# A minibinder for a bacterial integron gene cassette protein

## The starting design

The starting design is a 71-residue minibinder that lays its first strand alongside a strand of its target, a bacterial integron gene cassette protein.

Target sequence: MLNKSGFVEVIYMAKHEFGIMMDAPQQGKRYDEYEPWKYACISVDDAYLESVVERLTSIDFYWHTLSVKGKGLAYCGVTLVPPCSLKAFIDVIADNSELSELKKLLEKALSNNKWVIHYGL

Starting binder: MRKYLSRVTIEGRSYYFTMTVGEDGVTATPSFQRSSDGRSPARSVSFEELLAESPEVAENFERAVEEVRRQ

A model of the two together, with the target as the first chain:
Amino acid sequence: MLNKSGFVEVIYMAKHEFGIMMDAPQQGKRYDEYEPWKYACISVDDAYLESVVERLTSIDFYWHTLSVKGKGLAYCGVTLVPPCSLKAFIDVIADNSELSELKKLLEKALSNNKWVIHYGL
Amino acid sequence: MRKYLSRVTIEGRSYYFTMTVGEDGVTATPSFQRSSDGRSPARSVSFEELLAESPEVAENFERAVEEVRRQ
């Protein structure tokens, strides 16, 4: 057993980040870096998203790259939401008042035909 | 059950975990959200490995769990 010095700190309750991508994701690029500031992301408490995540599993997204299709959010990674999937996403969360800020972001992306990036836990 | 973003620092290296605190136990899984060196969170270091590296972290972790359970 190694005896290295260290410590643990709790920072805050877990949250997700969502932002509008001004330019579409680039083919061949991986989106692996945590950069919510780059996309002016809004924060969504995990507790609110957790209640709807299962209903998102019927929606097609991409995980980290345009080469990896995924069903629902990459809960612990990066999700790229194509414009064609935004309406379905909005419909799932439409009645949840705690997700109203996210709904507005998705509606803006849809009306401007933009992709959305999501950073998970 | 509550989830928290937590950070383990060992000799200047930071690793981020989602700490899930339940009635019956606590788990810590690697978190995507931050790396102190700007790298992808794809570093394959388990929480258990970090605890083995540092008894101090293990003690700190027990204390952190007690604190969040009081809230």
């Amino acid at each position: 057993m190694l005896n290295k010095s260290g410590f643990v700190e709790v920072i805050y309750m877990a949250k997700h980040e969502f932002g509008i991508m001004m330019d579409a994701p680039q083919q061949g690029k991986r989106y692996d870096e945590y950069e919510p500031w780059k996309y002016a992301c809004i924060s969504v408490d995990d507790a609110y998203l957790e209640s709807v995540v299962e209903r998102l599993t019927s929606i097609d997204f991409y995980w980290h790259t345009l080469s990896v299709k995924g069903k629902g959010l990459a809960y612990c990674g990066v999700t790229l939401v194509p414009p064609c999937s935004l309406k379905a996403f909005i419909d799932v969360i439409a009645d949840n008042s705690e997700l109203s800020e996210l709904k507005k972001l998705l509606e803006k992306a849809l009306s401007n035909n933009k992709w959305v990036i999501h950073y998970g836990l | 059950m509550r989830k928290y973003l937590s950070r383990v620092t060992i000799e200047g290296r930071s690793y981020y975990f989602t700490m899930t605190v339940g009635e019956d136990g606590v788990t810590a899984t690697p978190s995507f959200q931050r790396s102190s060196d700007g790298r992808s969170p794809a570093r394959s270091v388990s929480f258990e490995e970090l605890l083995a590296e540092s008894p101090e972290v293990a003690e700190n972790f027990e204390r952190a769990v007690e604190e969040v359970r009081r809230q």

Binder residues K3, L5, R7 and T9 make backbone hydrogen bonds along the target from F7 to A14. A binder loop carrying F32 and Q33 sits by target Y34, G77, Y119 and L121, while the binder's second helix lies against target residues from N3 to V10.

All structures here, and the binding outcomes drawn from them, are computed rather than measured. Each design is made from and compared with the incumbent, the best design so far.

## The paired strand and the loop at positions 32 and 33

Following S6M, the complex with the target is predicted to be more stable. Serine at this first-strand position only grazes target E9, V10 and I11, whereas methionine rests against target V8. The longer, nonpolar side chain probably covers hydrophobic surface that serine cannot reach. This design becomes the incumbent.

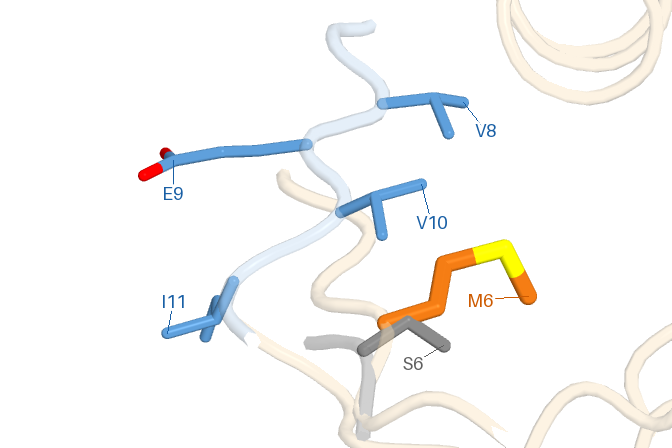
S6M beside target V8 to I11, with the old side chain gray, the new one orange and target residues blue. Each close-up shows one of several predicted models, with close polar atoms joined by dashes; some don't hold up in repeat predictions, and the text doesn't count them.

In the F32V variant, predicted recognition of the target is intact. Valine keeps the loop's contacts with target G77 and Y119 and its backbone bond to L121, trading packing against C76 and V78 for G120 and L121. A smaller hydrophobic residue apparently suffices, but the incumbent keeps F32.

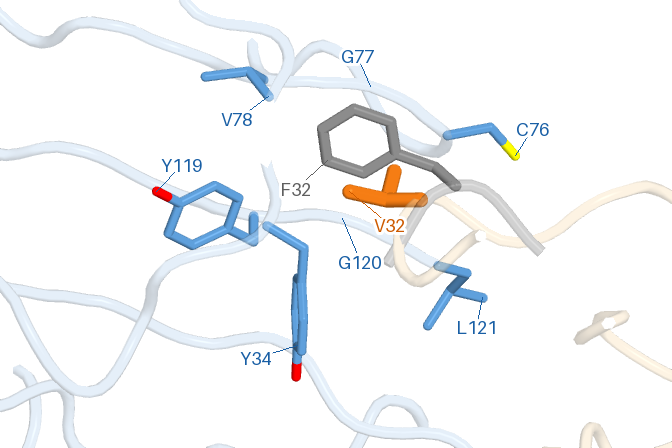
F32V among target C76 to V78 and Y119 to L121.

Put simply, Q33F is expected to make this binder stick far less tightly. The loop glutamine hydrogen-bonds to target Y34 and to the backbone of target K15 and G120. Phenylalanine still touches Y34, but its ring cannot make those bonds, which likely explains the loss.

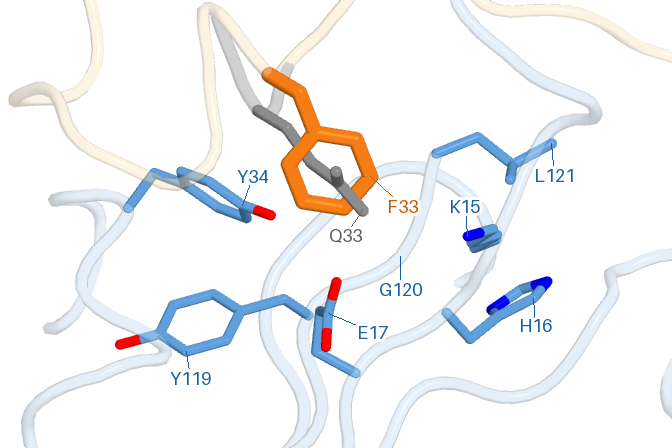
Q33F near target K15, Y34 and G120.

With K3Q, the modelled association deteriorates sharply. This first-strand lysine forms salt bridges with target D46 and E50, which neutral glutamine cannot replace. The charge probably anchors this end of the strand, though the variant cannot be placed reliably enough to read its contacts.

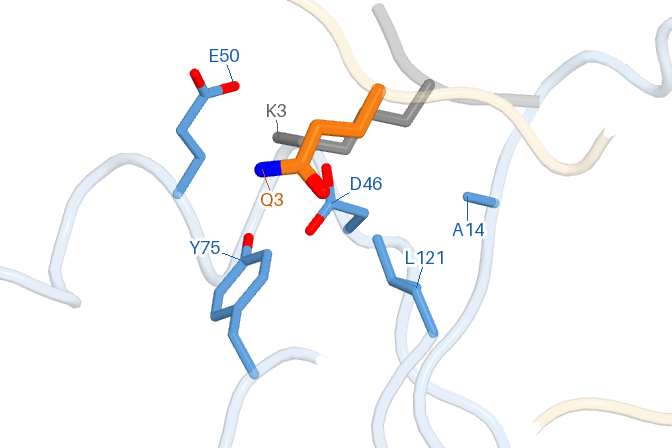
K3Q with target A14, D46, E50 and L121.

When you put M6Q into the binder, predicted affinity falls steeply. No dependable binding arrangement emerges, so the new contacts are unknown. Glutamine is about as long as methionine but polar, suggesting that the contact with target V8 needs hydrophobic character as well as reach.

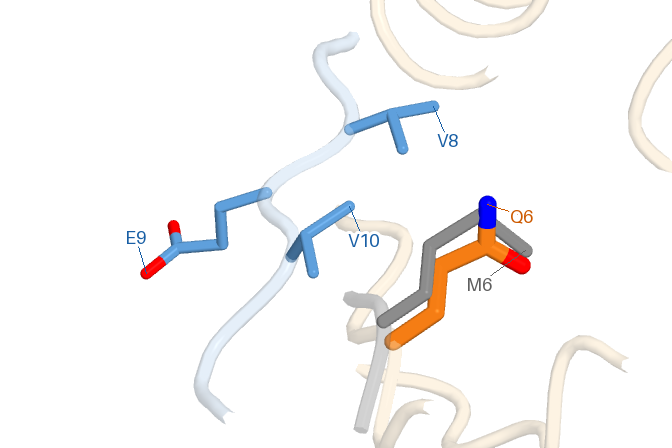
M6Q beside target V8, E9 and V10.

Following F32N/S40G, the computed complex is much less stable. Asparagine hydrogen-bonds to the backbone of target C76 but gives up phenylalanine's packing and the backbone bond to target L121. Binder loop position 40 has no consistent target contact before or after. That points toward F32N as the cause, although neither edit is tested alone.

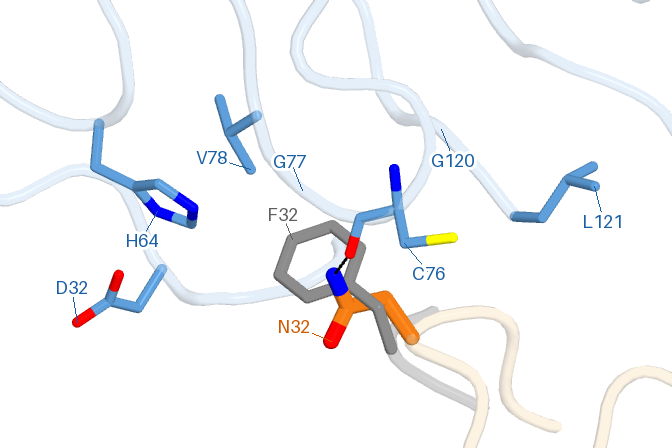
F32N near target C76, G77, V78 and L121.

## The second helix and the paired strand

In the E56L/N60S variant, predicted recognition of the target is better. On the second helix, position 56 shifts its contact from target S5 to N3. Serine at 60 keeps the packing against target V8, adds F7, and hydrogen-bonds to the backbone of V8 where asparagine used that of G6. The shorter side chain may fit more snugly, but either edit could account for the gain. Both join M6 in the incumbent.

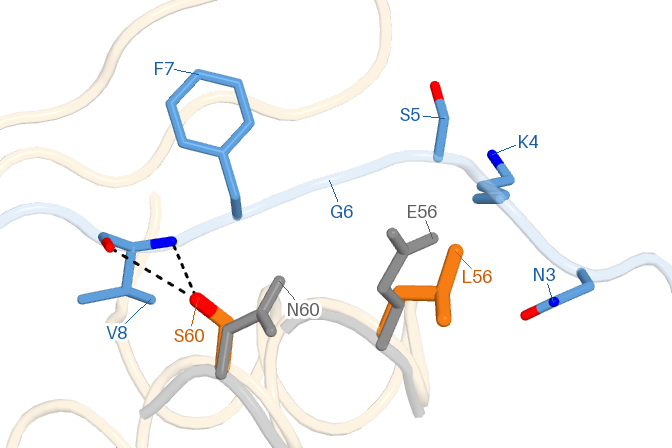
E56L/N60S along target N3 to V8.

L5K makes the binder stick far less tightly in the prediction. Lysine retains leucine's backbone bonds and packing with target I11 and Y12, and even adds a hydrogen bond to Y12, so these contacts do not explain the drop. One possibility is the cost of partly burying a charge against hydrophobic side chains.

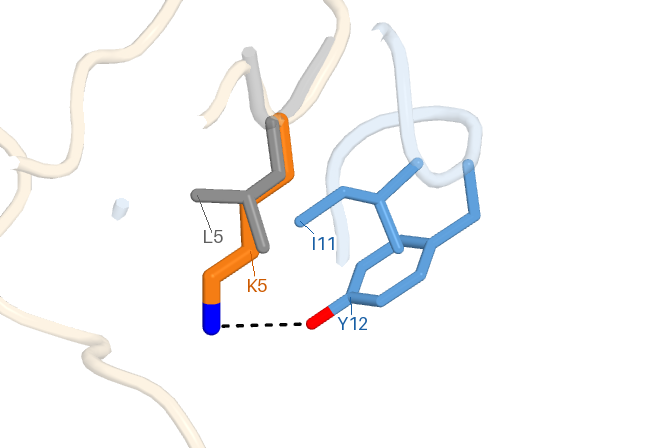
L5K against target I11 and Y12.

With S60A, the computed association seems to deteriorate greatly. Alanine still touches target V8 but loses the hydrogen bond to its backbone and the contact with target F7. Since the edit removes only a hydroxyl, that group appears important for holding the helix against the target strand.

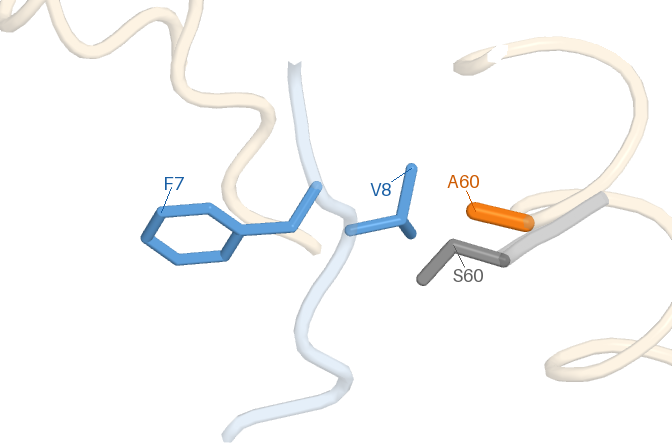
S60A beside target F7 and V8.

When you put I10Y into the binder, expected affinity falls. Isoleucine at the end of the first strand lies against target K4, while tyrosine only skims target S5 and G6. Binder E11 and E53 also lose their packing with K4, and E53 its salt bridge, so the bulky ring may unsettle this whole corner.

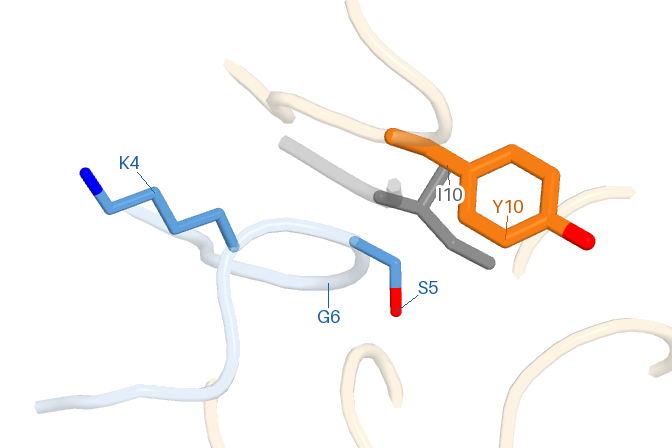
I10Y near target K4, S5 and G6.

Following L56V, the modelled complex is about equally stable. Valine loses leucine's contact with target N3 and only brushes K4 and G6, suggesting that the N3 contact contributes little. The incumbent keeps L56.

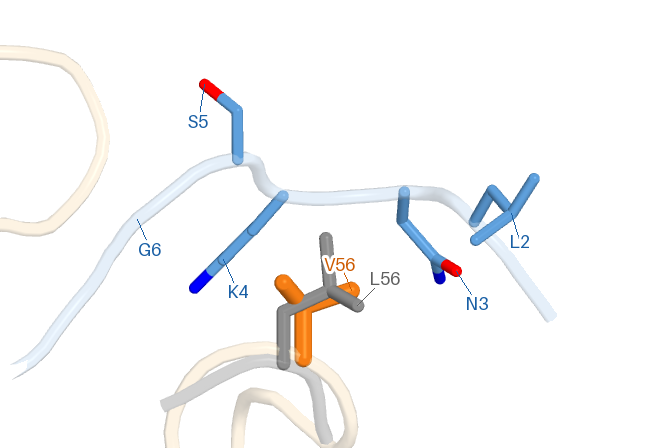
L56V along target L2 to G6.

In the M6E variant, predicted recognition is far poorer, and the binder's placement becomes uncertain. Glutamate puts a charge where methionine meets target V8, and nearby target E9 might repel it. Because serine and glutamine also trail methionine, lost hydrophobic packing is the simpler shared explanation.

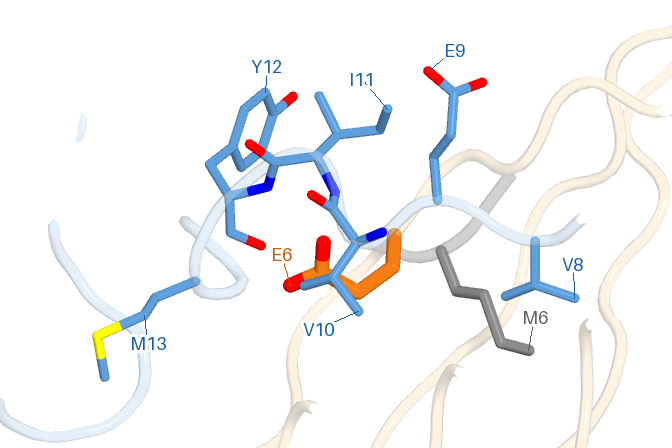
M6E overlaid on the earlier design's pose, beside target V8 to M13.

## The loop and the contacts around target K4 and F7

Put simply, F32W is predicted to make this binder stick less tightly. Tryptophan keeps phenylalanine's packing partners and adds target Y34 and G120, but neighbouring binder Q33 loses its hydrogen bond to Y34. The larger ring may crowd the loop, offsetting its wider reach.

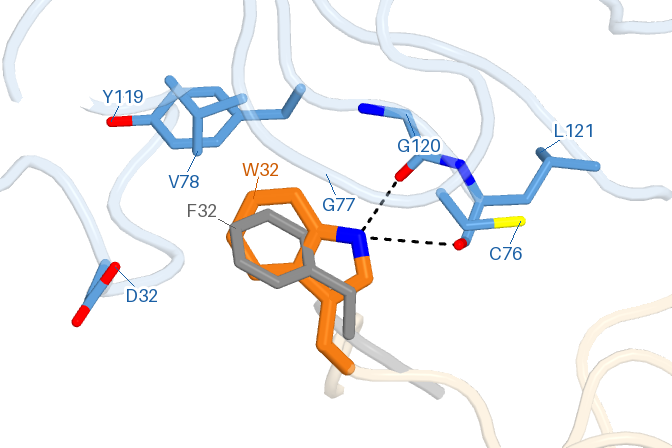
F32W among target C76 to V78 and Y119 to L121.

With T9F, the modelled association seems to deteriorate. Both residues pair with the backbone of target F7 and lie against it, so the local contacts offer no explanation. Threonine's branched side chain favors strand geometry, which may matter more here than added bulk.

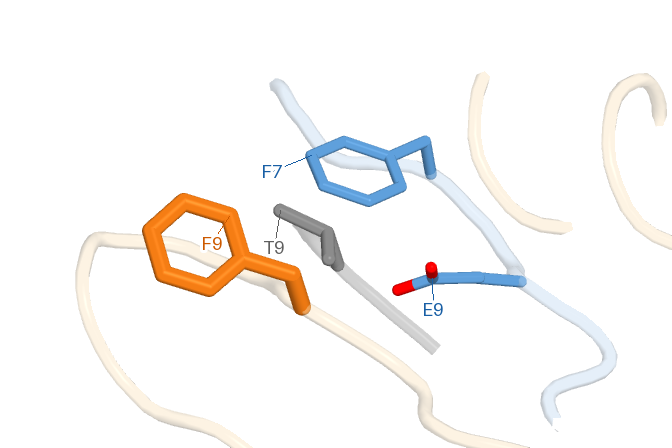
T9F beside target F7 and E9.

When you put E53R into the binder, computed affinity falls. Glutamate on the first helix forms a salt bridge with target K4. Arginine makes no lasting target contact, and binder S54 loses its hydrogen bond to the K4 backbone. Reversing the charge plausibly turns attraction into repulsion.

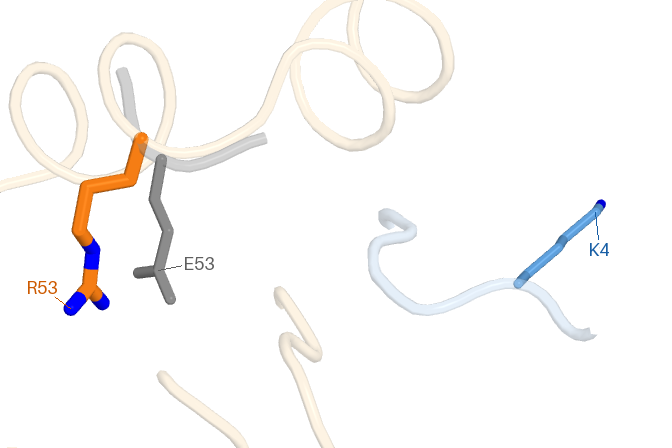
E53R with target K4.

Following Q33G, the complex is predicted to be much less stable. Glycine hardly reaches target Y34 and loses glutamine's hydrogen bonds to target K15, Y34 and G120. It may also loosen the loop, but the similar result with phenylalanine points to the missing bonds.

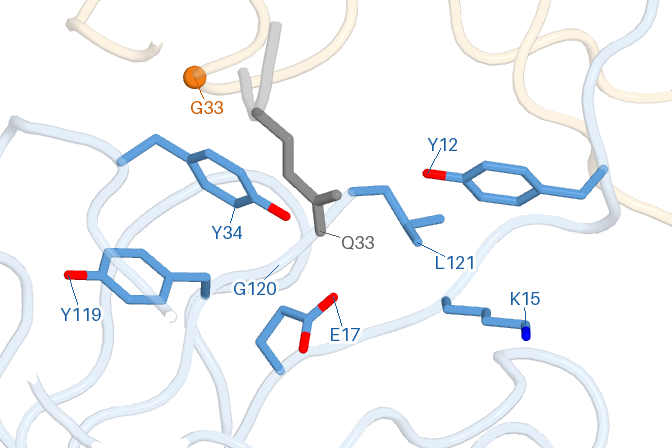
Q33G near target K15, Y34 and G120.

In the S35D variant, predicted recognition of the target is better. This loop serine has no regular target contact, and aspartate only grazes target I11, so direct contacts do not explain the gain. The loop may settle differently: binder F32 gains packing against target Y34 and L121 while losing its C76 contact and its backbone bond to L121. D35 is carried forward.

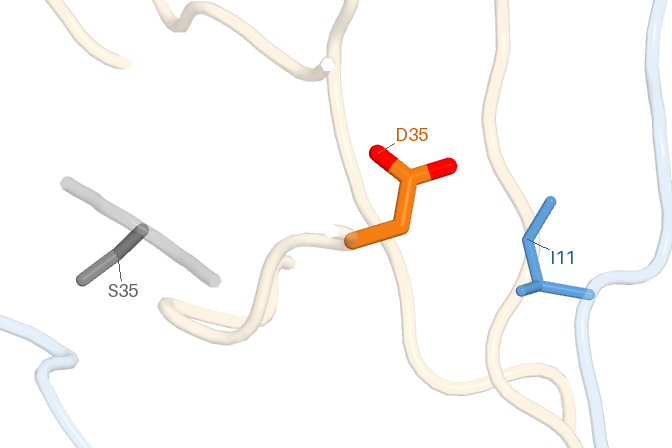
S35D near target I11, with the old binder overlaid on the new pose.

## The whole interface

The best design carries S6M/S35D/E56L/N60S. It is predicted to bind far better than the starting design, and its interface is modelled with confidence.

Final binder: MRKYLMRVTIEGRSYYFTMTVGEDGVTATPSFQRDSDGRSPARSVSFEELLAESPLVAESFERAVEEVRRQ

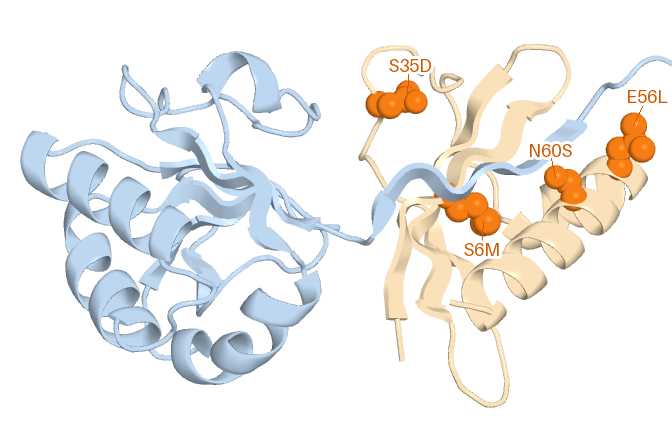
The final complex, with the target pale blue, the binder pale orange and side chains that differ from the start as orange spheres.

The predictions favor a binder strand paired with target F7 to A14. Along it, they prefer a positive side chain at binder position 3 facing target D46 and E50, leucine at 5 against target I11 and Y12, and a long, nonpolar methionine at 6 over target V8. Branched threonine and isoleucine at 9 and 10 fare better than the aromatic residues tried.

In the binder's loop, they favor phenylalanine or valine at 32, hydrogen-bonding glutamine at 33 and, for less clear reasons, aspartate at 35. On the helices, they favor an acidic residue at 53, near target K4, and serine at 60 to bond with the backbone of target V8. Position 56 accepts leucine or valine.

The changes to avoid, on these predictions, are a charge at 5, a polar or charged residue at 6, an oversized ring at 32, neutralizing 3 or reversing the charge at 53, and removing the side-chain hydrogen bonds at 33 or 60.